The target was an outer membrane protein beta-barrel domain-containing protein from Aquimarina.

Target sequence: MKKLFFVLSIIISVSQLQAQDIPENAIGIRLSEGVIGDEGFGPEITYQRQIISEHNRIDANLGFKTNSFISTYRGGVFFHWTYNIWDKLNWFAGPGLGAGYIDFKTRYLGFNVVSVDRDSEFFPYIGADFGVDYRFDFPLQVAFSIRPTFDIHDIDRPNGFRDVDNTGVNVGISARYTF

Starting minibinder, 67 residues: GIKEVAKEFLRTFPEFVEVMLKYAAAKDNGDPEDEIERLAREFYRLKRQGTMLMFELMYLSIIRQMQ

Backbone model:
Amino acid sequence: MKKLFFVLSIIISVSQLQAQDIPENAIGIRLSEGVIGDEGFGPEITYQRQIISEHNRIDANLGFKTNSFISTYRGGVFFHWTYNIWDKLNWFAGPGLGAGYIDFKTRYLGFNVVSVDRDSEFFPYIGADFGVDYRFDFPLQVAFSIRPTFDIHDIDRPNGFRDVDNTGVNVGISARYTF
Amino acid sequence: GIKEVAKEFLRTFPEFVEVMLKYAAAKDNGDPEDEIERLAREFYRLKRQGTMLMFELMYLSIIRQMQ
């Protein structure tokens, strides 16, 4: 714990010394698939806005993912500190929070229910967003990002479906129009 | 150096998008299982490659800032 706090403090301190040229606004799409706690493949609409300074932004997003057992809708807001790597290439990191809705799929084998019926559930989540983005000379931004999340719900799954966990990590790529 | 890693990272973007969209389309169209598996292997390779390059860029950027 102390080592992680110390490292984060150093990163935050260093970031105060680096200005960069991020877009005031950017809107687009992120496509992603999970690495851990996979909810499946899905798109998300994403909007970024520079807020406090030229190196800070928010990323508001709304998305849908599905696999064989569940469909998940998520909305979230992440805060980014951004740092210049080289030229128009930046990296970013930051915390976020949001809410999700899990819809469980019912499966049948003949007249018998094979899967457990579960009520759909709303849940808040917290997370982080890490990535690298590139701003072109024309109004396009692309990004690669990893988004770990922790879903806050009391779904009891004793040896149940592995695809419905409290934690997840997904990897995605984004393209946004900048203005 | 950082420039070479950055160029390699940027080169993955068109391929990543192409493979992701082909993989999604192949699953939706019910293409042969061996084609879906081939695309999945390419997609996982690109995810791993992109992730490693991302962390390398972050590391090199931090070191450059701390000099």

Every structure and effect described here came from computer prediction, not from measurement.

## Met20 to phenylalanine

The first mutant carried M20F in the binder's first helix, where Met20 lay against the target's Leu31, Phe41 and Ile173. With this substitution, predicted binding went up sharply. Phe20 kept those partners and also reached Ser32, while the binder's Tyr44 gained a hydrogen bond to the target's Glu33. A broad, rigid ring probably covered this greasy patch better than a flexible methionine. The mutant became the best design so far.

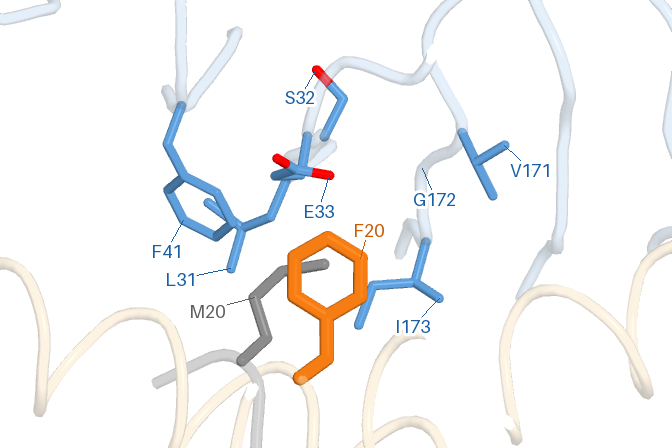
M20F, with the old side chain in gray, the new one in orange, and target residues including Leu31, Ser32, Phe41 and Ile173 in blue. Each close-up shows one of several predicted models, with close polar atoms joined by dashes; the text counts only contacts that most of the models share.

## Met58 to valine

Next came M58V in the second helix, where Met58 rested on the target's Trp91. The predicted hold on the target was looser, so methionine stayed. Val58 touched both Trp91 and Phe130, but the binder's nearby Ser61 lost its hydrogen bond to Trp91. A short, branched side chain may have fitted these rings less comfortably than methionine did.

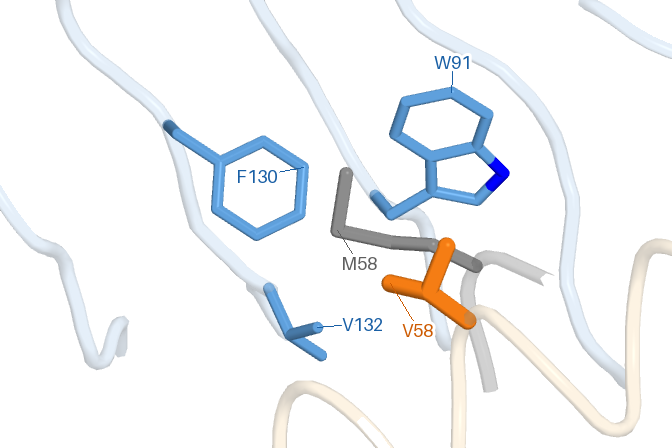
M58V beside the target's Trp91, Phe130 and Val132.

## Phe20 to glutamate

F20E put an acid in place of the ring that covered the target's Leu31, Ser32, Phe41 and Ile173. This mutant was predicted to perform far worse than the best design so far and was dropped. Glu20 retained only Leu31 and Ile173. The likely cost was twofold: the aromatic contact with Phe41 vanished, and a charge that prefers water sat against nonpolar side chains.

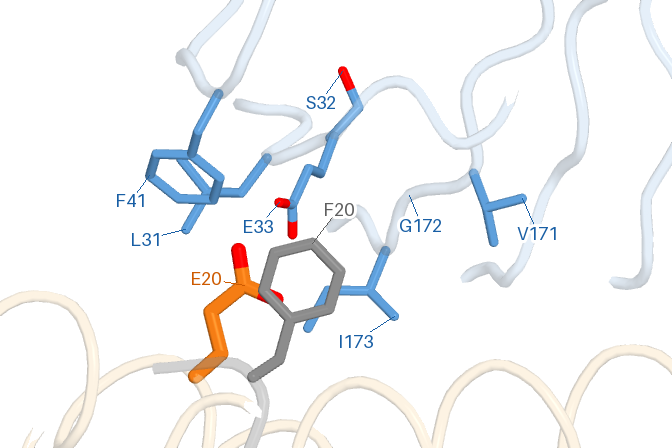
F20E among the target's Leu31, Ser32, Glu33, Phe41 and Ile173.

## Ser61 to histidine

S61H enlarged a second-helix serine that made hydrogen bonds to the target's Trp91 and the backbone of Asn84. The mutant's modelled binding fell far short of the best design so far, and serine was kept. His61 preserved both bonds and even pressed against Asn84, Ile85 and Trp91. Farther away, however, the binder's Phe20 lost the target's Ile173, and Tyr44 lost its bond to Glu33. Making room for the ring may have shifted the whole binder.

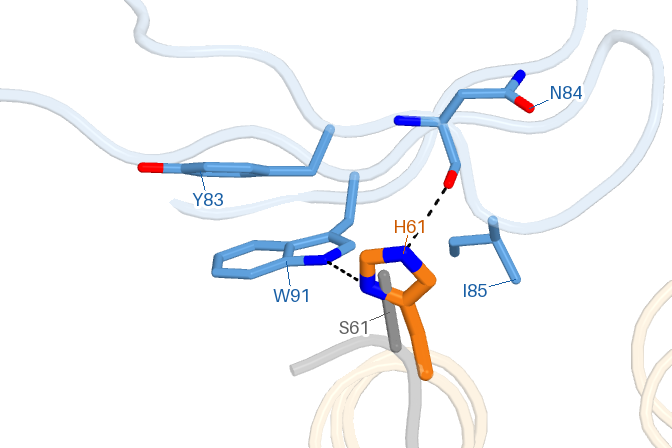
S61H near the target's Tyr83, Asn84, Ile85 and Trp91.

## Lys3 to tyrosine

K3Y changed a residue near the start of the first helix, where Lys3 leaned on the target's Trp86. The best design so far remained the better predicted binder by a wide margin. Tyr3 still touched Trp86, but the binder's Lys7 no longer did, and the bond from Tyr44 to the target's Glu33 disappeared. Lysine can lay its long chain and positive charge over a tryptophan ring, which may have suited this spot better.

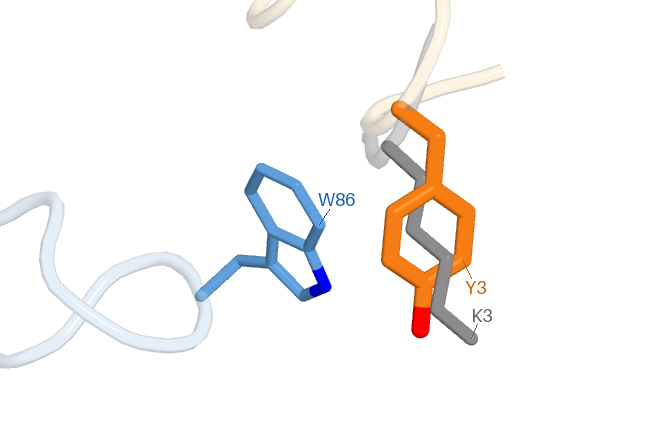
K3Y next to the target's Trp86.

## Phe16 to tyrosine

F16Y added a hydroxyl to a first-helix ring that sat against the target's Phe144 and Ile173. Predicted binding dropped steeply, and the substitution was discarded. Tyr16 had the same partners, although the binder's Tyr44 again lost its bond to the target's Glu33. The new hydroxyl found no hydrogen bond on the target, so it was probably a liability in such nonpolar surroundings.

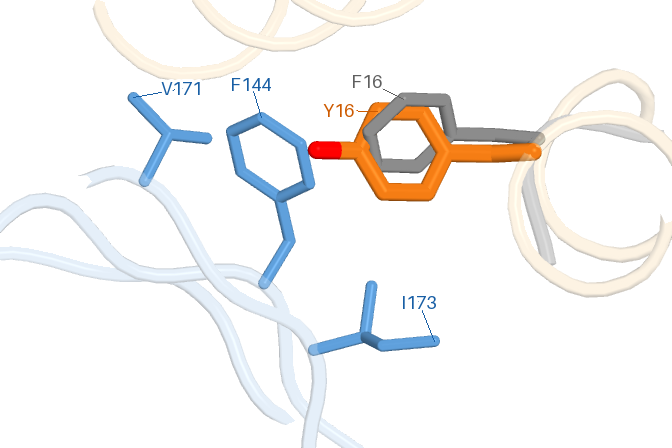
F16Y with the target's Phe144, Val171 and Ile173.

## Tyr44 to methionine

Y44M replaced the second-helix tyrosine that lay against the target's Glu33 and donated a hydrogen bond to it. The computed grip became much looser, so tyrosine stayed. Met44 made no lasting contact with the target. Methionine has no donor to offer a carboxylate, and losing both the bond and the ring's contact plausibly weakened this end of the interface.

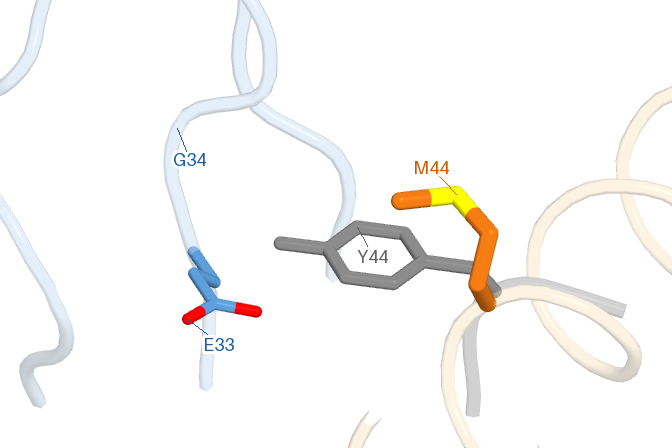
Y44M near the target's Glu33 and Gly34.

## Leu21 to glutamate

L21E introduced a charge into the first helix, at a leucine that only grazed the target's Leu31. The mutant was expected to perform much worse than the best design so far and was set aside. Glu21 had no stable target partner, the neighboring Phe20 lost the target's Ile173, and the Tyr44 bond to Glu33 broke. An acid may have been unwelcome so near the hydrophobic patch, though the old residue's faint contact hardly explained so large an effect.

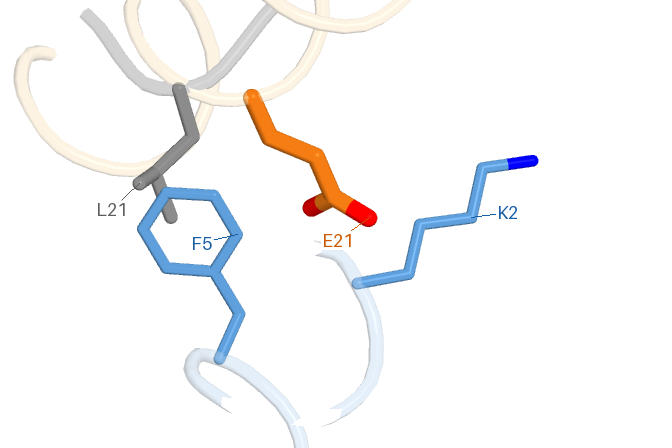
L21E, with the old binder laid onto the new pose and the target's Lys2 and Phe5 shown.

## Tyr23 to leucine

Y23L altered a first-helix residue that had no consistent contact with the target. In predicted binding, the mutant trailed the best design so far badly, and tyrosine was retained. Leu23 brushed the target's Phe41, while the binder's Phe20 lost Ile173 and Tyr44 lost its bond to Glu33. Tyr23 may have helped position those binder residues, an indirect role that its own target contacts would not reveal.

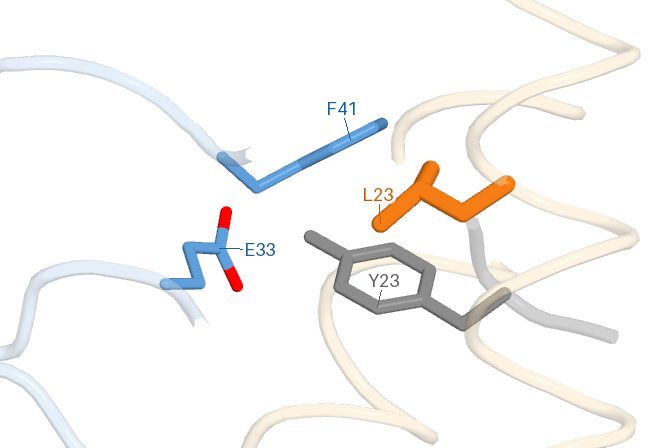
Y23L near the target's Glu33 and Phe41.

## Phe9 to histidine

F9H put a smaller, polar ring in the first helix, where Phe9 touched the target's Val132 and Phe144. The mutant was predicted to outperform the best design so far, and it took over that role. His9 stayed against Phe144, gave up Val132 and formed a hydrogen bond to Tyr134. The binder's Phe13 also gained contact with Tyr134. Histidine probably suited a spot where nonpolar surface bordered a tyrosine hydroxyl, through its polarity, its smaller size or both.

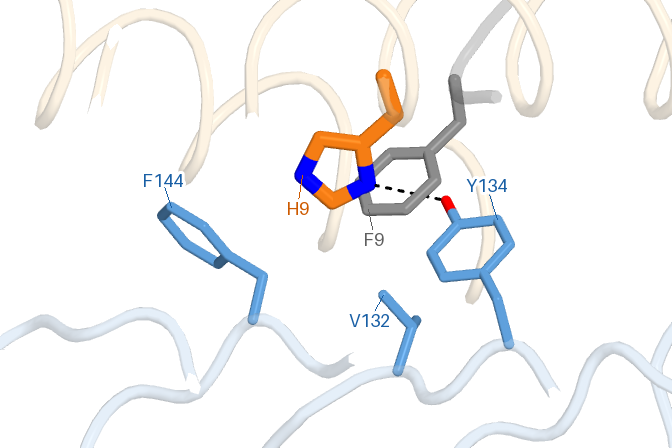
F9H among the target's Val132, Tyr134 and Phe144.

## Gln65 to phenylalanine

Q65F placed an aromatic ring near the end of the second helix, where Gln65 lightly touched the target's Leu17. Predicted binding went down sharply, and glutamine was kept. The mutant could not be placed on the target with confidence, so it offered no reliable contacts to interpret and the cause remained unclear.

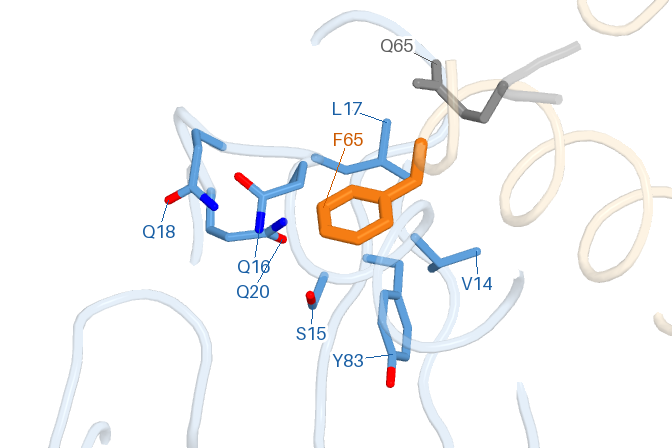
Q65F, with the mutant laid onto the earlier design's pose near the target's Val14, Leu17, Gln18 and Tyr83.

## Ile62 to leucine

I62L moved the branch point of a second-helix side chain that rested on the target's Trp91. The modelled hold was neither tighter nor looser, and isoleucine stayed. Leu62 met the same tryptophan, with no contact changes elsewhere. This position seemed indifferent to the exact shape of two equally sized hydrophobic residues.

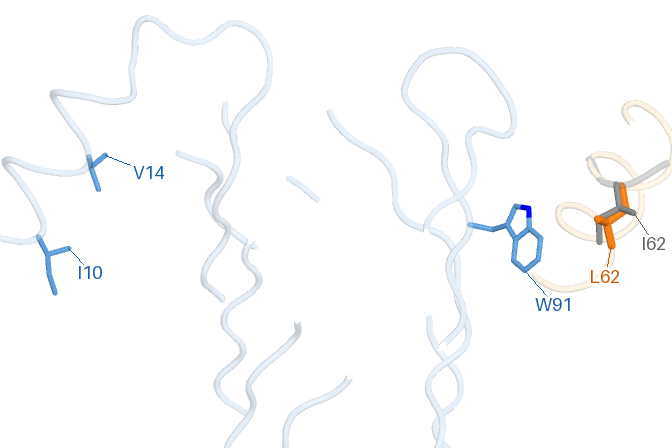
I62L beside the target's Ile10, Val14 and Trp91.

## Met54 to valine

M54V shortened a residue in the middle of the second helix that stretched across the target's Gly131, Val132, Phe144 and Ile146. The mutant was predicted to fare far worse than the best design so far and went no further. Val54 had the same neighbors, but the binder's His9 and Phe13 both lost the target's Tyr134. Glycine leaves a hollow on a strand's surface, which long, flexible methionine probably filled better. Valine is also less at home in a helix.

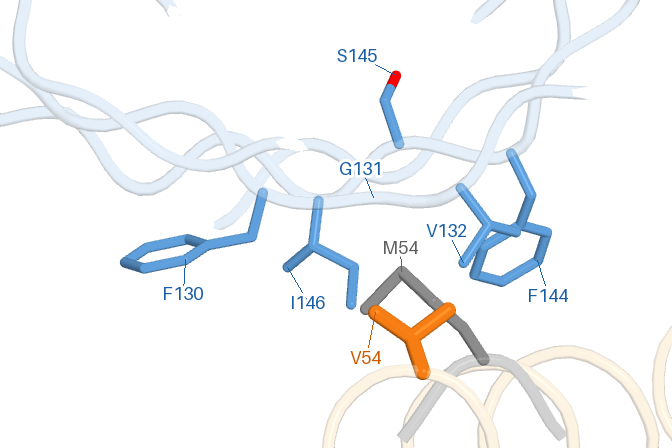
M54V over the target's Phe130, Gly131, Val132, Phe144 and Ile146.

## Gly50 to leucine

G50L added a side chain to the second helix, where Gly50 only just reached the target's Phe144. The mutant's computed binding surpassed that of the best design so far, and it was carried forward. Leu50 settled against Phe144, probably filling a gap, and may also have steadied the helix, as leucine often does in place of glycine. The binder's His9 traded Phe144 and its Tyr134 hydrogen bond for contact with Val132, so that bond was apparently dispensable here.

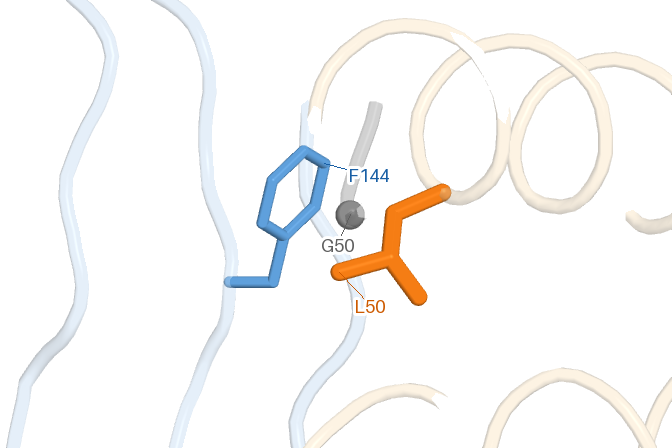
G50L facing the target's Phe144.

## Met58 to tryptophan

M58W brought a large ring to position 58, where methionine now touched the target's Trp91 and Phe130. The best design so far was still the better predicted binder. Trp58 kept Trp91 but lost Phe130. Since both the smaller valine and the larger tryptophan had fallen short, methionine's length and flexibility seemed the likeliest explanation.

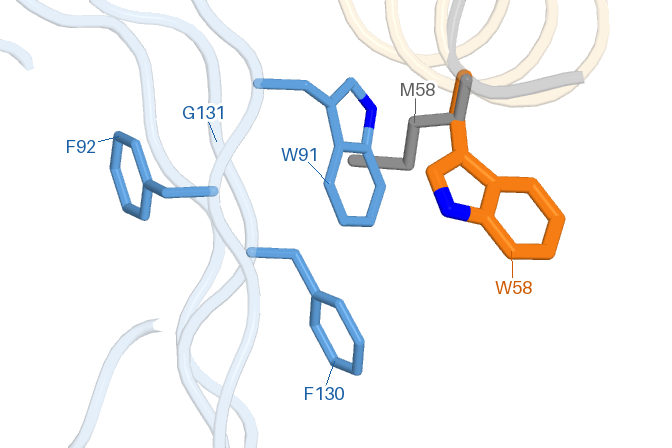
M58W beside the target's Trp91, Phe92, Phe130 and Gly131.

## Ser61 to phenylalanine

S61F replaced the serine that sat against the target's Trp91 and accepted a hydrogen bond from it. Predicted binding fell a long way, so serine remained. No trustworthy bound arrangement emerged for this mutant. Phenylalanine could not have supplied the hydrogen bond, but histidine had kept it and also fared poorly, which suggested that bulk was the shared problem.

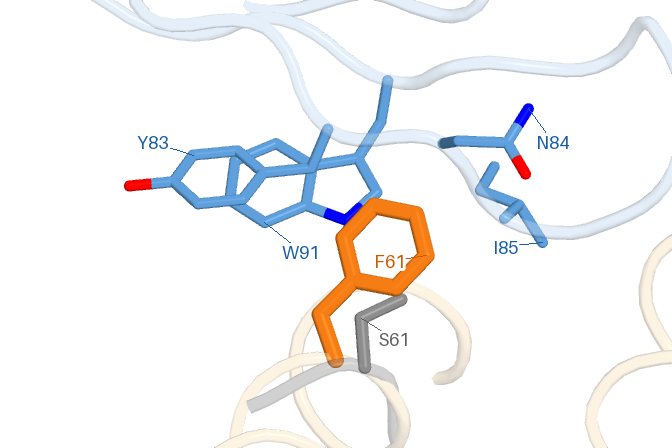
S61F, with the mutant laid onto the earlier design's pose near the target's Tyr83, Asn84, Ile85 and Trp91.

## Phe20 to tyrosine

F20Y added a hydroxyl to the ring lying on the target's Leu31, Ser32, Phe41 and Ile173. The predicted hold loosened, and phenylalanine was kept. Tyr20 preserved those contacts and added hydrogen bonds to the backbone of Leu31, Ser32 and Glu33. However, the binder's Tyr44 lost its bond to Glu33, and Phe16 and Phe43 lost the target's Val171. The new bonds apparently did not repay the cost of burying a hydroxyl and disturbing the neighbors.

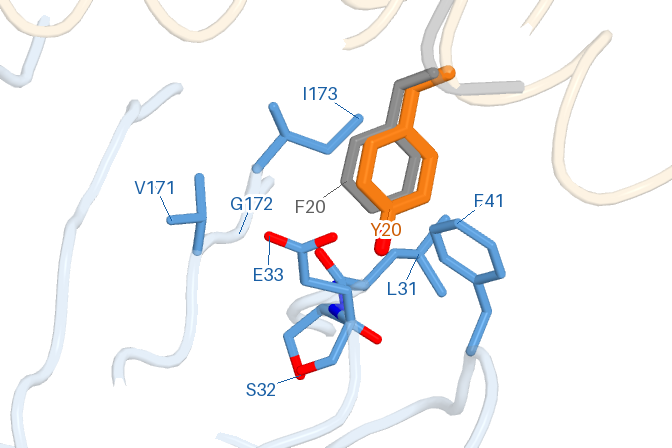
F20Y among the target's Leu31, Ser32, Glu33, Phe41 and Ile173.

## Leu50 to phenylalanine

L50F enlarged the side chain resting on the target's Phe144. This mutant was predicted to perform far worse than the best design so far, and leucine stayed. Phe50 still touched Phe144, but the binder's Phe13 no longer did, and Leu10 and Phe16 lost the target's Leu89 and Val171, respectively. A space that glycine left empty and leucine filled was probably overcrowded by the ring.

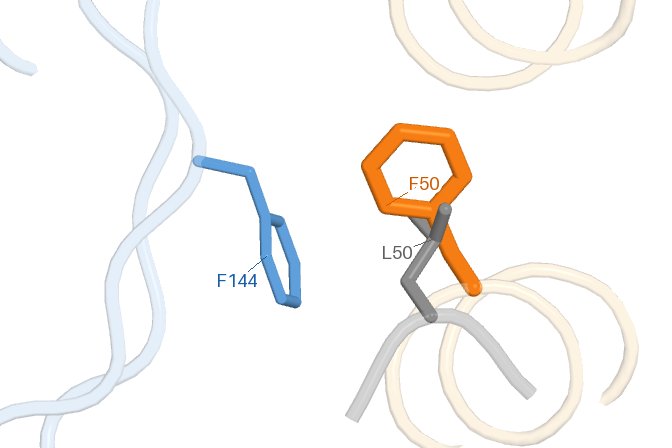
L50F against the target's Phe144.

## The final design

The best design overall combined M20F, F9H and G50L. It was predicted to bind far better than the starting design, with a confidently modelled interface.

Final sequence: GIKEVAKEHLRTFPEFVEVFLKYAAAKDNGDPEDEIERLAREFYRLKRQLTMLMFELMYLSIIRQMQ

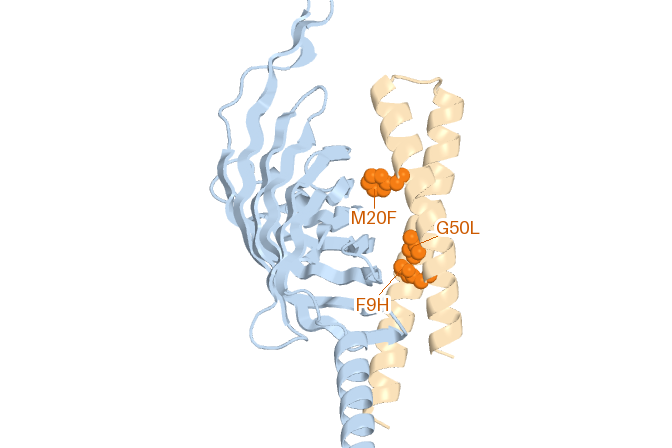
The final complex, with the target in pale blue, the binder in pale orange and the side chains that differ from the start as orange spheres.

## What this target wants

The predictions favored two helices covering a largely hydrophobic face of the target's strands with well-fitted side chains. At the center, the binder's Phe13, Phe16, Leu50 and Met54 surrounded the target's Phe144. Position 16 did best without a hydroxyl, position 50 with a medium-sized aliphatic residue, and position 54 with a long, flexible one. Nearby, position 9 preferred histidine to phenylalanine.

At one end, the target's Leu31, Phe41 and Ile173 favored a plain aromatic ring at binder position 20, with Leu21 and Tyr23 left intact and Tyr44 donating a hydrogen bond to the target's Glu33. At the other, the target's Trp91 favored methionine at binder position 58, a small serine at 61, and either isoleucine or leucine at 62. The target's Trp86 was better served by lysine than by tyrosine at binder position 3.

The predictions argued against acids at binder positions 20 and 21, hydroxyls on the rings at 16 and 20, valine at 54 and 58, and new aromatic rings at 50, 58, 61 and 65. Extra contacts or hydrogen bonds at the substituted residue did not guarantee a gain, and the fit of the surrounding residues appeared to matter just as much.